# Designing a minibinder for a CheW-like domain

How does a small helical protein hold a surface where oily and aromatic side chains lie among charged loops? Covering nonpolar groups releases water, but any polar group buried along with them needs a new partner. This is the problem posed by a site on a CheW-like domain-containing protein from Lactobacillales.

Target sequence: MEQYIVFTSHDQLFCLPVTVVRRIVEAENFVPIPDVPAYILGVYEYEEQMLPIIDLKAKLFNDPTVKNTENKVILCQWQEQTIGIYVESIRGIMMLEDTDYERELTKAKLKRGYIGKFLKLDDEVVISLELEYLFNNEQAQELMDSVDQAKEDQILNQPAKDTEGDDQ

Starting binder: NRPLTYYELFFAIADTVIEYVQKYKNTDKEELFKILKKKFGDELSDSKIDTILQIILNIVQEQ

Here is the predicted structure of the unmutated complex.
Amino acid sequence: MEQYIVFTSHDQLFCLPVTVVRRIVEAENFVPIPDVPAYILGVYEYEEQMLPIIDLKAKLFNDPTVKNTENKVILCQWQEQTIGIYVESIRGIMMLEDTDYERELTKAKLKRGYIGKFLKLDDEVVISLELEYLFNNEQAQELMDSVDQAKEDQILNQPAKDTEGDDQ
Amino acid sequence: NRPLTYYELFFAIADTVIEYVQKYKNTDKEELFKILKKKFGDELSDSKIDTILQIILNIVQEQ
């Protein structure tokens, strides 16, 4: 059985397959990066890697997520790396039904961008994210450059260490 | 007779937007929002209508 992690952004339900989710962490302890798009909140150190954190509401709706105690970050697989998706709150892990509307959209042959499927939860609509299409090629390169810049800034601003654990 | 569910309203809005864009070849968000608010404003908040509109416009504008 396939399960989804269901969450809110912009007061809309979205989901990701559990199989692409690495971990859910508290929405704190990330370092801002200067001169990046507003949807890049910064980087988060996880297992000695610097992971970019994306404000999903800002990315999709041009409207920053209002910070509160319910916010979470979903660490998930994107291409060959891990990124963090900053969301309003997590509803839970559950099985979801396909919608009848999926057949109509497929027949229309419309490109969907970040929308993988429209799924049903009771009387609500849940949108699965297609992470591969969340960023176009230019945005993906900009994201990777932002992480590299944060690593350089961290190295320049940290005291020298006795060991080579400085891969952040 | 009965109020439409959010599920039904979501796709009623989606159909309205797609039909409008196909007929007029126009994706002006402000004009579409006015149409949707007139048709669905008694059943959904402005915020919900705007959210659905932005989602569906992402599909139709990518064509």
């Amino acid at each position: 059985m396939e399960q989804y992690i269901v969450f809110t952004s912009h007061d809309q339900l979205f989901c990701l397959p559990v199989t692409v989710v690495r971990r859910i962490v508290e929405a704190e302890n990330f370092v801002p990066i200067p001169d990046v798009p507003a949807y890049i909140l910064g980087v988060y150190e996880y297992e000695e890697q610097m992971l970019p954190i994306i404000d999903l509401k800002a990315k999709l709706f041009n409207d920053p997520t209002v910070k509160n105690t319910e916010n979470k970050v979903i660490l998930c697989q994107w291409q060959e790396q891990t990124i963090g998706i900053y969301v309003e709150s997590i509803r839970g892990i559950m099985m979801l039904e396909d919608t009848d509307y999926e057949r109509e959209l497929t027949k229309a042959k419309l490109k969907r961008g970040y929308i993988g499927k429209f799924l049903k939860l009771d009387d609500e609509v849940v949108i699965s994210l297609e992470l591969e299409y969340l960023f176009n090629n230019e945005q993906a390169q900009e994201l990777m450059d932002s992480v590299d810049q944060a690593k350089e800034d961290q190295i320049l601003n940290q005291p020298a260490k006795d060991t080579e654990g400085d891969d952040q | 007779n009965r109020p439409l569910t959010y599920y039904e309203l979501f796709f009623a809005i989606a159909d309205t937007v797609i039909e409008y864009v196909q007929k007029y070849k126009n994706t002006d968000k402000e004009e579409l929002f006015k149409i949707l608010k007139k048709k669905f404003g008694d059943e959904l908040s402005d915020s919900k209508i705007d959210t659905i509109l932005q989602i569906i416009l992402n599909i139709v504008q990518e064509q």

The 63-residue binder meets the target mainly through helices 1 and 3. Helix 1 lies against target Y101, F118, D123 and V125, while helix 3 runs from target H10 and F61 toward L110 and K111.

Nothing here is measured in a lab: structures and outcomes alike are computed predictions. Each step makes its swaps in the best design so far, called the parent.

1. After Q22R, K48R and N58S, the binder is predicted to bind tighter. On helix 3, R48 keeps the lysine's salt bridge to target D11 but not its hydrogen bond to that residue's backbone. S58 only grazes target Y114, where asparagine packed, and R22 on helix 1 just reaches target A108. These contacts do not explain the gain. All three swaps pass into the new parent.

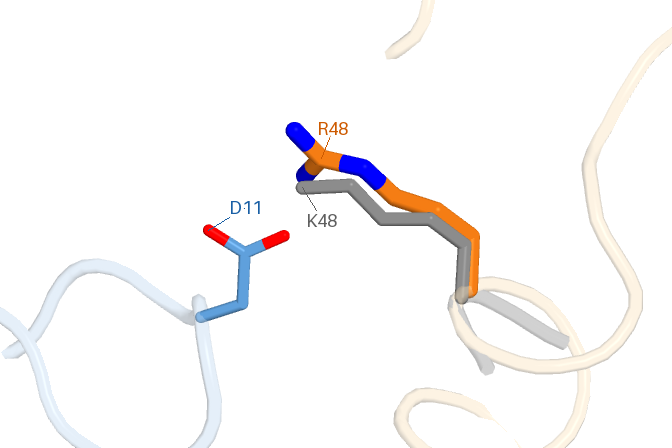
K48R beside target D11, with the old side chain gray, the new one orange and the target blue. Throughout, dashed lines are the polar contacts of just the one model drawn; the description keeps to bonds found in a majority of the models.

2. With F10L and F11L, predicted affinity falls sharply. In the parent, both helix 1 rings rest on target F118 and V125, and F11 also reaches target T99 and Y101. The variant cannot be placed reliably. Leucine is oily but lacks a broad, flat face, so hydrophobicity alone may not suffice here. The parent stays.

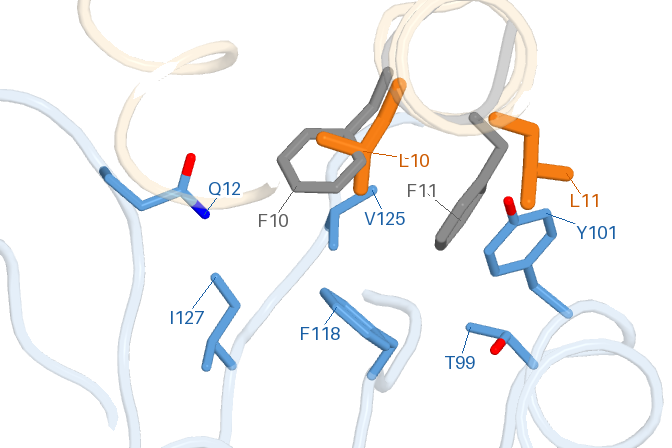
F10L and F11L, laid onto the parent's pose, near target Y101, F118 and V125.

3. Modelled binding after S58N and I59R remains comparable. On helix 3, N58 regains packing against target Y114 and hydrogen-bonds to the target I115 backbone. R59 keeps the isoleucine's contacts with target L110, I115 and F118, plausibly through its hydrocarbon stem, and adds a salt bridge to target E102. Binder Q63, however, releases target L110 and K111, so gains and losses may cancel. Neither swap is kept.

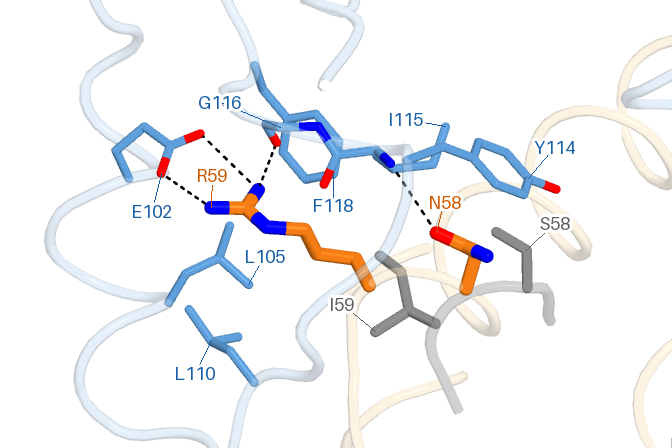
S58N and I59R among target E102, L110, Y114, I115 and F118.

4. F11I, I59V and E62G are predicted to make the binder far less potent at binding than the parent. I11 retains target Y101 but loses target T99, F118 and V125. V59 preserves most of the isoleucine's packing, and G62, like the glutamate, only brushes the target loop around K111. Binder Q63 again lets go. The missing ring is a plausible cause, though it is not isolated, and the parent stands.

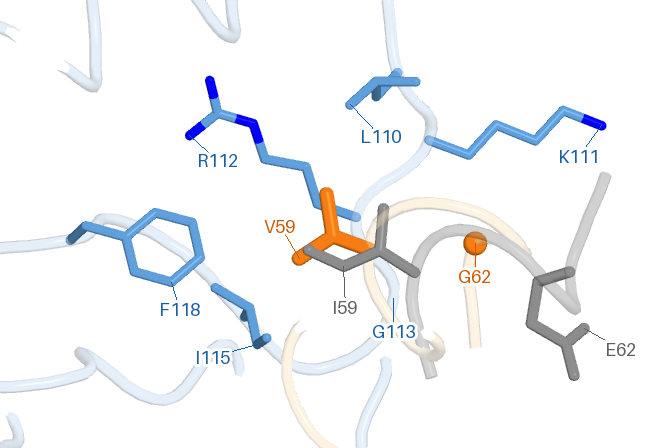
I59V and E62G beside target L110, K111, I115 and F118.

5. Under F10I and I55L, computed affinity moves steeply downward. The parent's I55, on helix 3, fits against target Q12, F61 and I127, while F10 covers target F118 and V125. No dependable arrangement emerges for the variant. Both replacements remain nonpolar, which suggests that size or shape matters at one or both positions. Both are discarded.

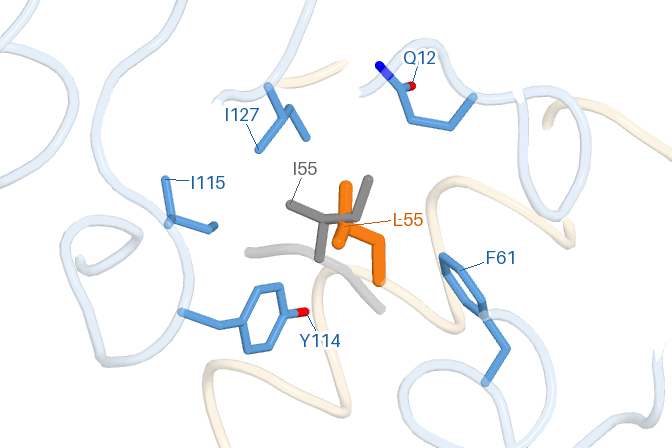
I55L near target Q12, F61 and I127.

6. After I18L, V60I and E62G, the binder is expected to bind more loosely. On helix 1, I18 packs against target L110, whereas L18 merely skims it. Position 60 makes no lasting contact in either form, and position 62 stays marginal. Binder Q63 loses target L110 and K111, but it did so without a net penalty in step 3, so the cause is unclear. The parent is retained.

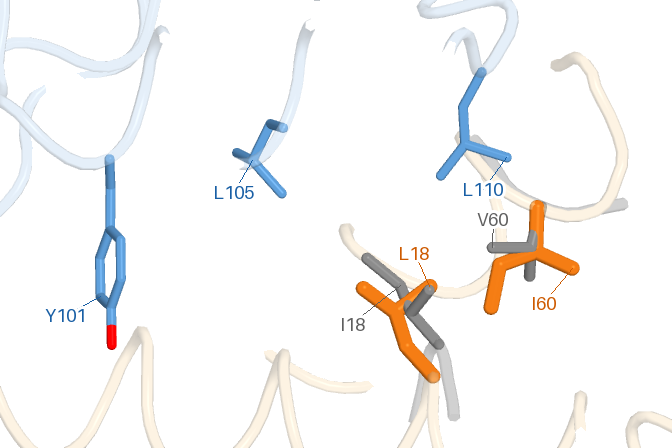
I18L and V60I with target Y101, L105 and L110.

7. With Y6P and I18L, predicted affinity increases. P6 trades the tyrosine's hydrogen bond to target Q12 for packing against target D123, and it sits at the start of helix 1, where proline is generally well tolerated. Binder R48 now hydrogen-bonds to target Q12 and gives up its salt bridge to target D11. L18 lightly touches target Y101 and L105, while binder T51 and E62 gain packing on target H10 and K111, respectively. Removing the bulky tyrosine may let the interface settle, although neither swap is tested alone. Both enter the new parent.

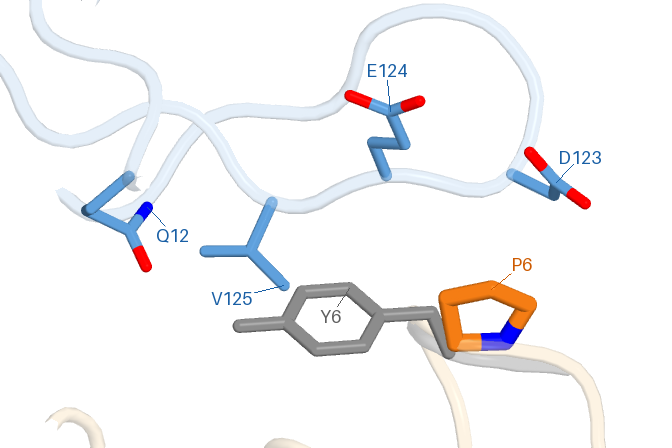
Y6P near target Q12, D123, E124 and V125.

8. Modelled binding after I55Y and E62Q deteriorates greatly. The parent's I55 nestles against target Q12, F61 and I127, and its E62 lies on target K111 and G113. The variant's placement is too uncertain to read new contacts. Tyrosine may fit poorly in a space suited to isoleucine, though the lost charge could also contribute. The parent stays.

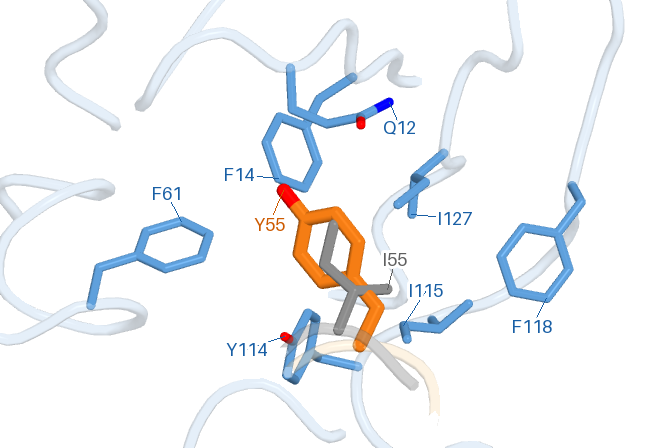
I55Y among target Q12, F14, F61 and I127.

9. F11I, I59V and E62G, now made in the P6 parent, are predicted to leave it a weaker binder. As in step 4, I11 holds only target Y101, while V59 still meets target L110, I115 and F118. New backbone hydrogen bonds join V59 to target R112 and Q63 to target Y114. They apparently cannot repay the loss of the ring and of Q63's earlier contacts. None of the swaps is kept.

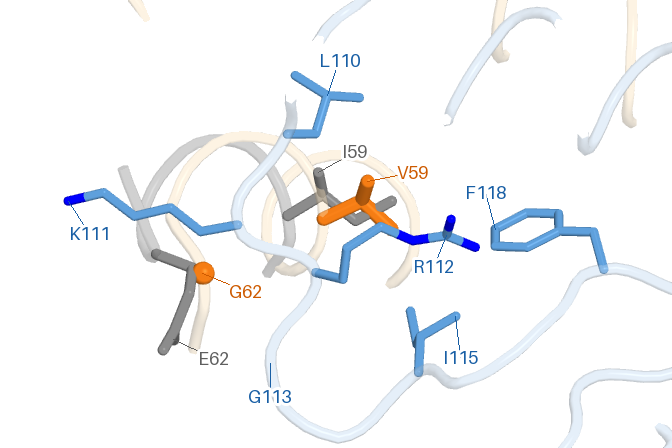
I59V and E62G with target L110, K111, R112, I115 and F118.

10. Under A14Q and I59A, computed affinity stays about level. On helix 1, position 14 shifts its packing from target Y101 to target L105. A59 gives up the isoleucine's contacts with target L110, I115 and F118 but makes a backbone hydrogen bond with target K111. A large side chain at 59 thus seems dispensable, unless Q14 compensates. The parent is unchanged.

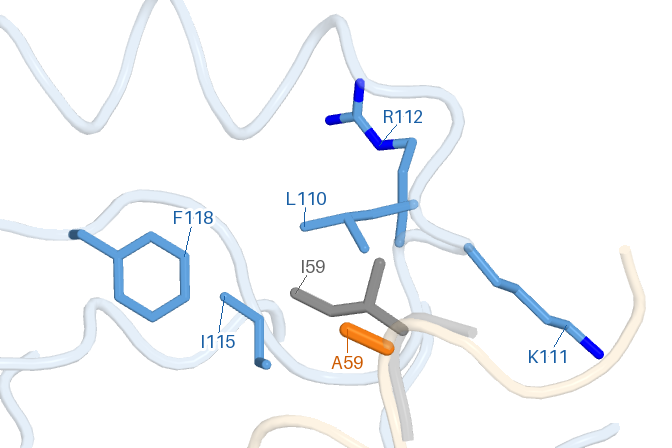
I59A facing target L110, K111, I115 and F118.

11. After F11I and I59V, the binder is predicted to bind more loosely. This repeats step 9 with E62 intact, so the decline does not require glycine there. I11 again loses target T99, F118 and V125, and V59 loses target F118, which binder I56 now touches. Since step 10 tolerated alanine at 59, F11I is the likelier cause. Both swaps are dropped.

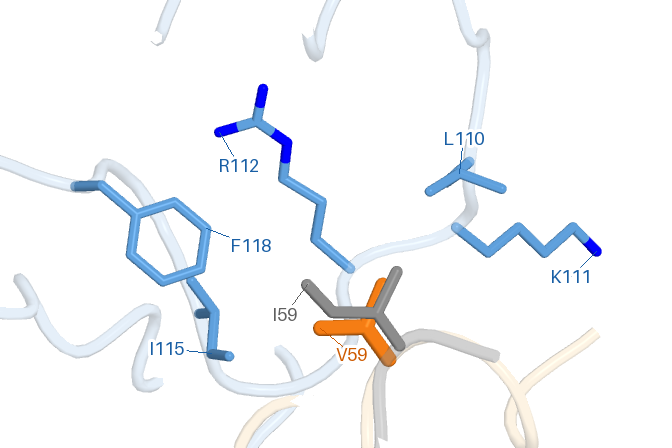
I59V beside target L110, I115 and F118.

12. With P6K, R48T and Q63V, affinity is expected to decrease greatly. K6 only grazes target D123, where proline packed. T48 loses the arginine's hydrogen bonds to target D11 and Q12, presumably because it is too short. At the binder's tail, V63 loses the glutamine's hold on target L110 and K111. Several attachments weaken together, so their shares cannot be separated. The parent stands.

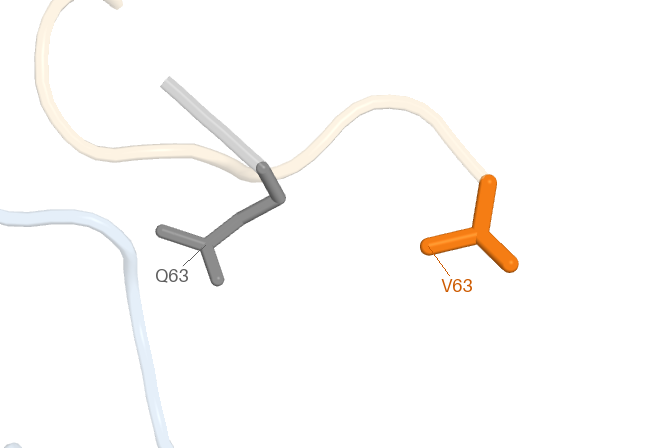
Q63V, with the old binder laid onto the new pose and no target residue close enough to draw.

13. Predicted binding after P6R, L18V and I59L remains comparable. R6 replaces the proline's packing with glancing contacts to acidic target D11, D123 and E124, and V18 stays peripheral. L59 keeps target F118 but exchanges target L110 and I115 for L105 and R112. A positive charge at 6 seems acceptable, which points toward R48T or Q63V in step 12. These swaps are not carried forward.

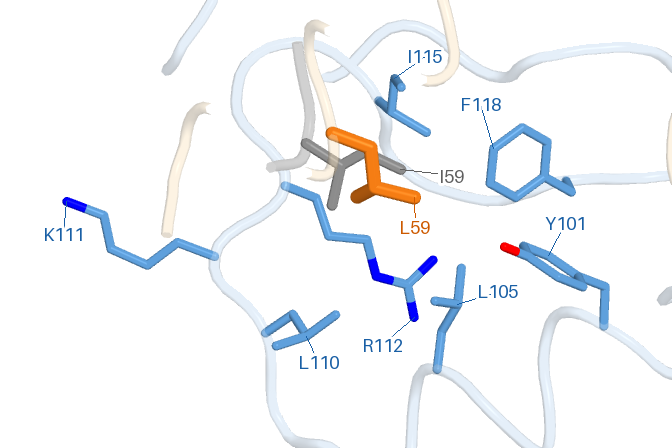
I59L among target L105, L110, R112, I115 and F118.

14. F10M and T51Q are predicted to render the binder much weaker than the parent. On helix 3, the parent's T51 hydrogen-bonds to target H10 and packs against target H10 and F61, while F10 rests on target F118 and V125. The variant has no trustworthy bound position. Flexible chains may be poor substitutes for a rigid ring and a compact threonine. Neither is adopted.

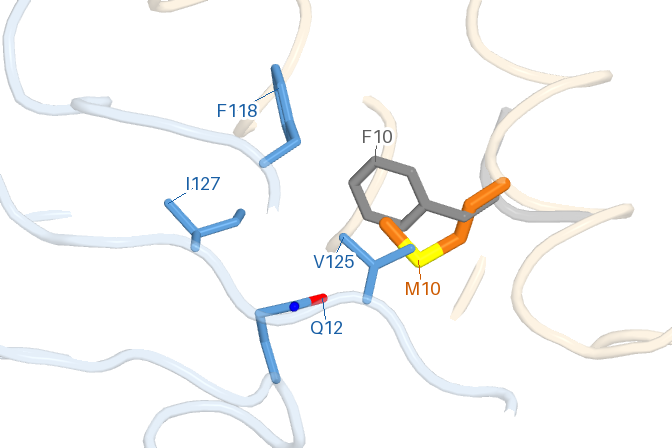
F10M, laid onto the parent's pose, near target Q12, F118, V125 and I127.

15. Under F11Y and D15V, modelled affinity moves far downward. Y11 is still aromatic, yet it keeps only target Y101 among the phenylalanine's partners. V15, also on helix 1, cannot make the aspartate's hydrogen bond to target Y101. Either loss could matter, but the contacts suggest that position 11 depends on phenylalanine's particular fit. The parent stays.

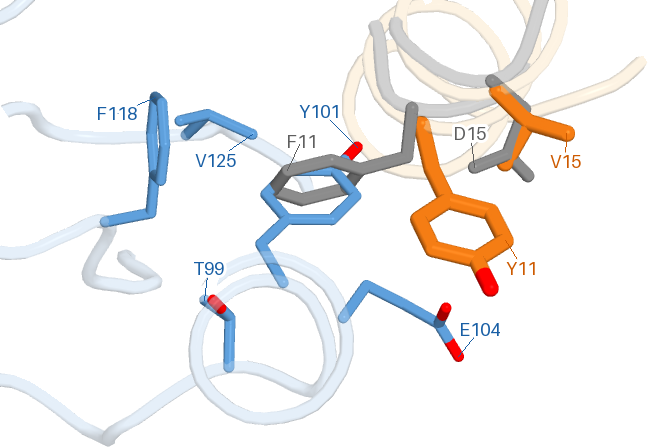
F11Y and D15V beside target T99, Y101, F118 and V125.

16. After P6N, Y7I and F11L, the binder is expected to hold the target more loosely. N6 still packs against target D123 and adds a hydrogen bond to it. On helix 1, I7 keeps most of the tyrosine's partners but loses target T99. L11, like isoleucine and tyrosine before it, retains only target Y101, a plausible source of the decline. The swaps are set aside.

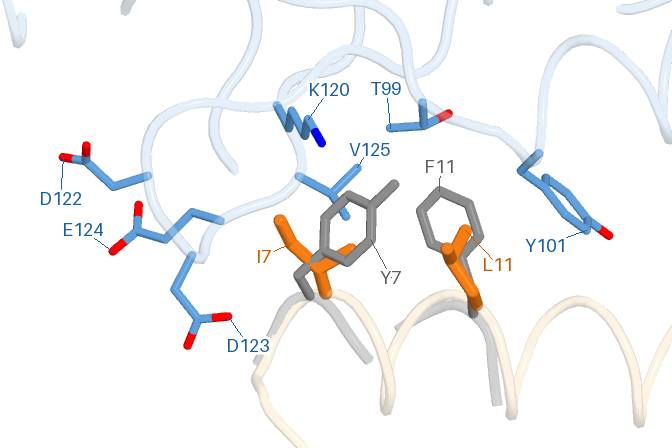
Y7I and F11L with target T99, Y101, K120, D123 and V125.

17. With F10Y and I55R, predicted affinity drops steeply. The parent's F10 and I55 cover a largely nonpolar surface that includes target F61, F118, V125 and I127. The variant cannot be positioned with confidence. Burying a hydroxyl or a charge may be costly, but variants with nonpolar replacements also fared badly, so altered shape is the more general inference. The parent is retained.

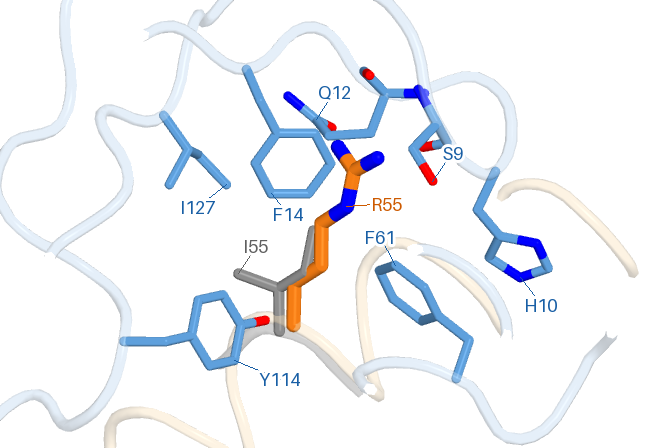
I55R, laid onto the parent's pose, near target H10, Q12, F61 and I127.

18. Computed binding after F10A, F11L and R48Y deteriorates severely. The swaps remove both rings from target F118 and V125, along with the arginine that bonds to target D11 and Q12. No reliable complex results, so the combined loss of packing and polar anchoring is only a probable explanation. None is kept.

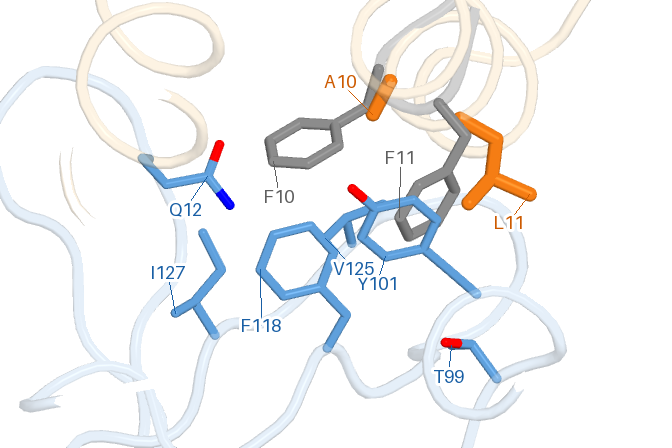
F10A and F11L near target Y101, F118, V125 and I127.

19. Y7F, F11I and Q54R are predicted to make the binder less potent at binding than the parent. F7 preserves all the tyrosine's contacts, suggesting that the hydroxyl adds little. On helix 3, R54 keeps the glutamine's packing on target F61 and adds a hydrogen bond to its backbone. I11 once more loses target T99, F118 and V125, making it the likeliest cause. The parent stands.

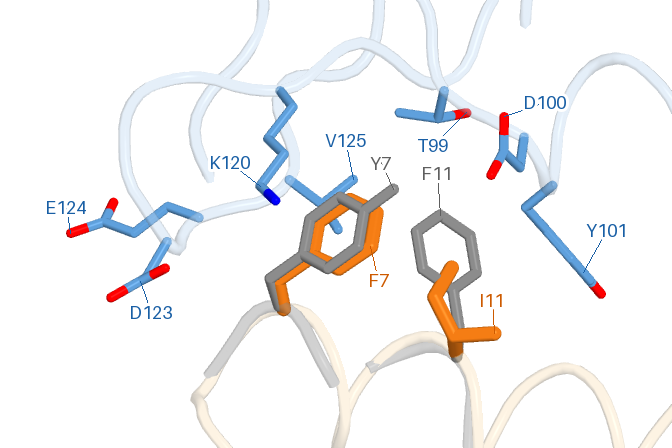
Y7F and F11I beside target T99, Y101, K120, D123 and V125.

The best design is the parent made in step 7, carrying Y6P, I18L, Q22R, K48R and N58S. It is predicted to bind far better than the starting binder, and its interface is modelled with confidence.

Final binder: NRPLTPYELFFAIADTVLEYVRKYKNTDKEELFKILKKKFGDELSDSRIDTILQIILSIVQEQ

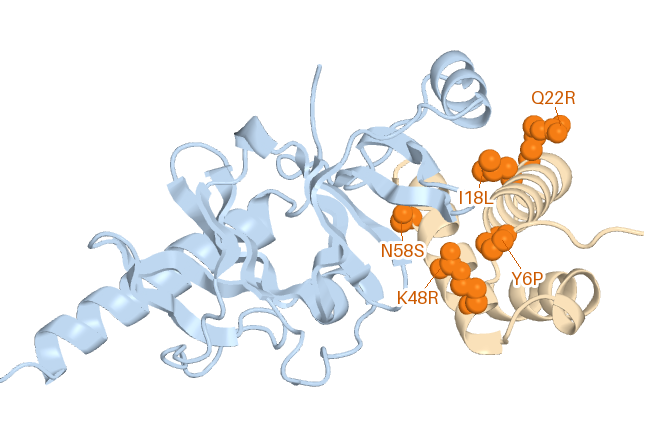
The final complex, with the target pale blue, the binder pale orange and the side chains that differ from the start as orange spheres.

For this target, the predictions favor a nonpolar core of particular shape: binder F10 and F11 over target F118 and V125, and binder I55 against target F61 and I127. Every variant that alters one of these positions fares worse, although always in company with other swaps.

Around that core, the favored design places a ring at 7 against target T99, K120 and V125. It also supplies hydrogen-bonding side chains of suitable reach: D15 for target Y101, R48 for target D11 and Q12, T51 for target H10, and Q63 for the target K111 backbone. The evidence for each of these is less direct. Positions 6, 14, 18, 58 and 59 appear more permissive.

The predictions argue against replacing either core phenylalanine, even with leucine or tyrosine, against reshaping or charging position 55, and against removing the polar contacts at 48 and 63 together. In these models, extra hydrogen bonds at the rim do not make up for packing lost at the center.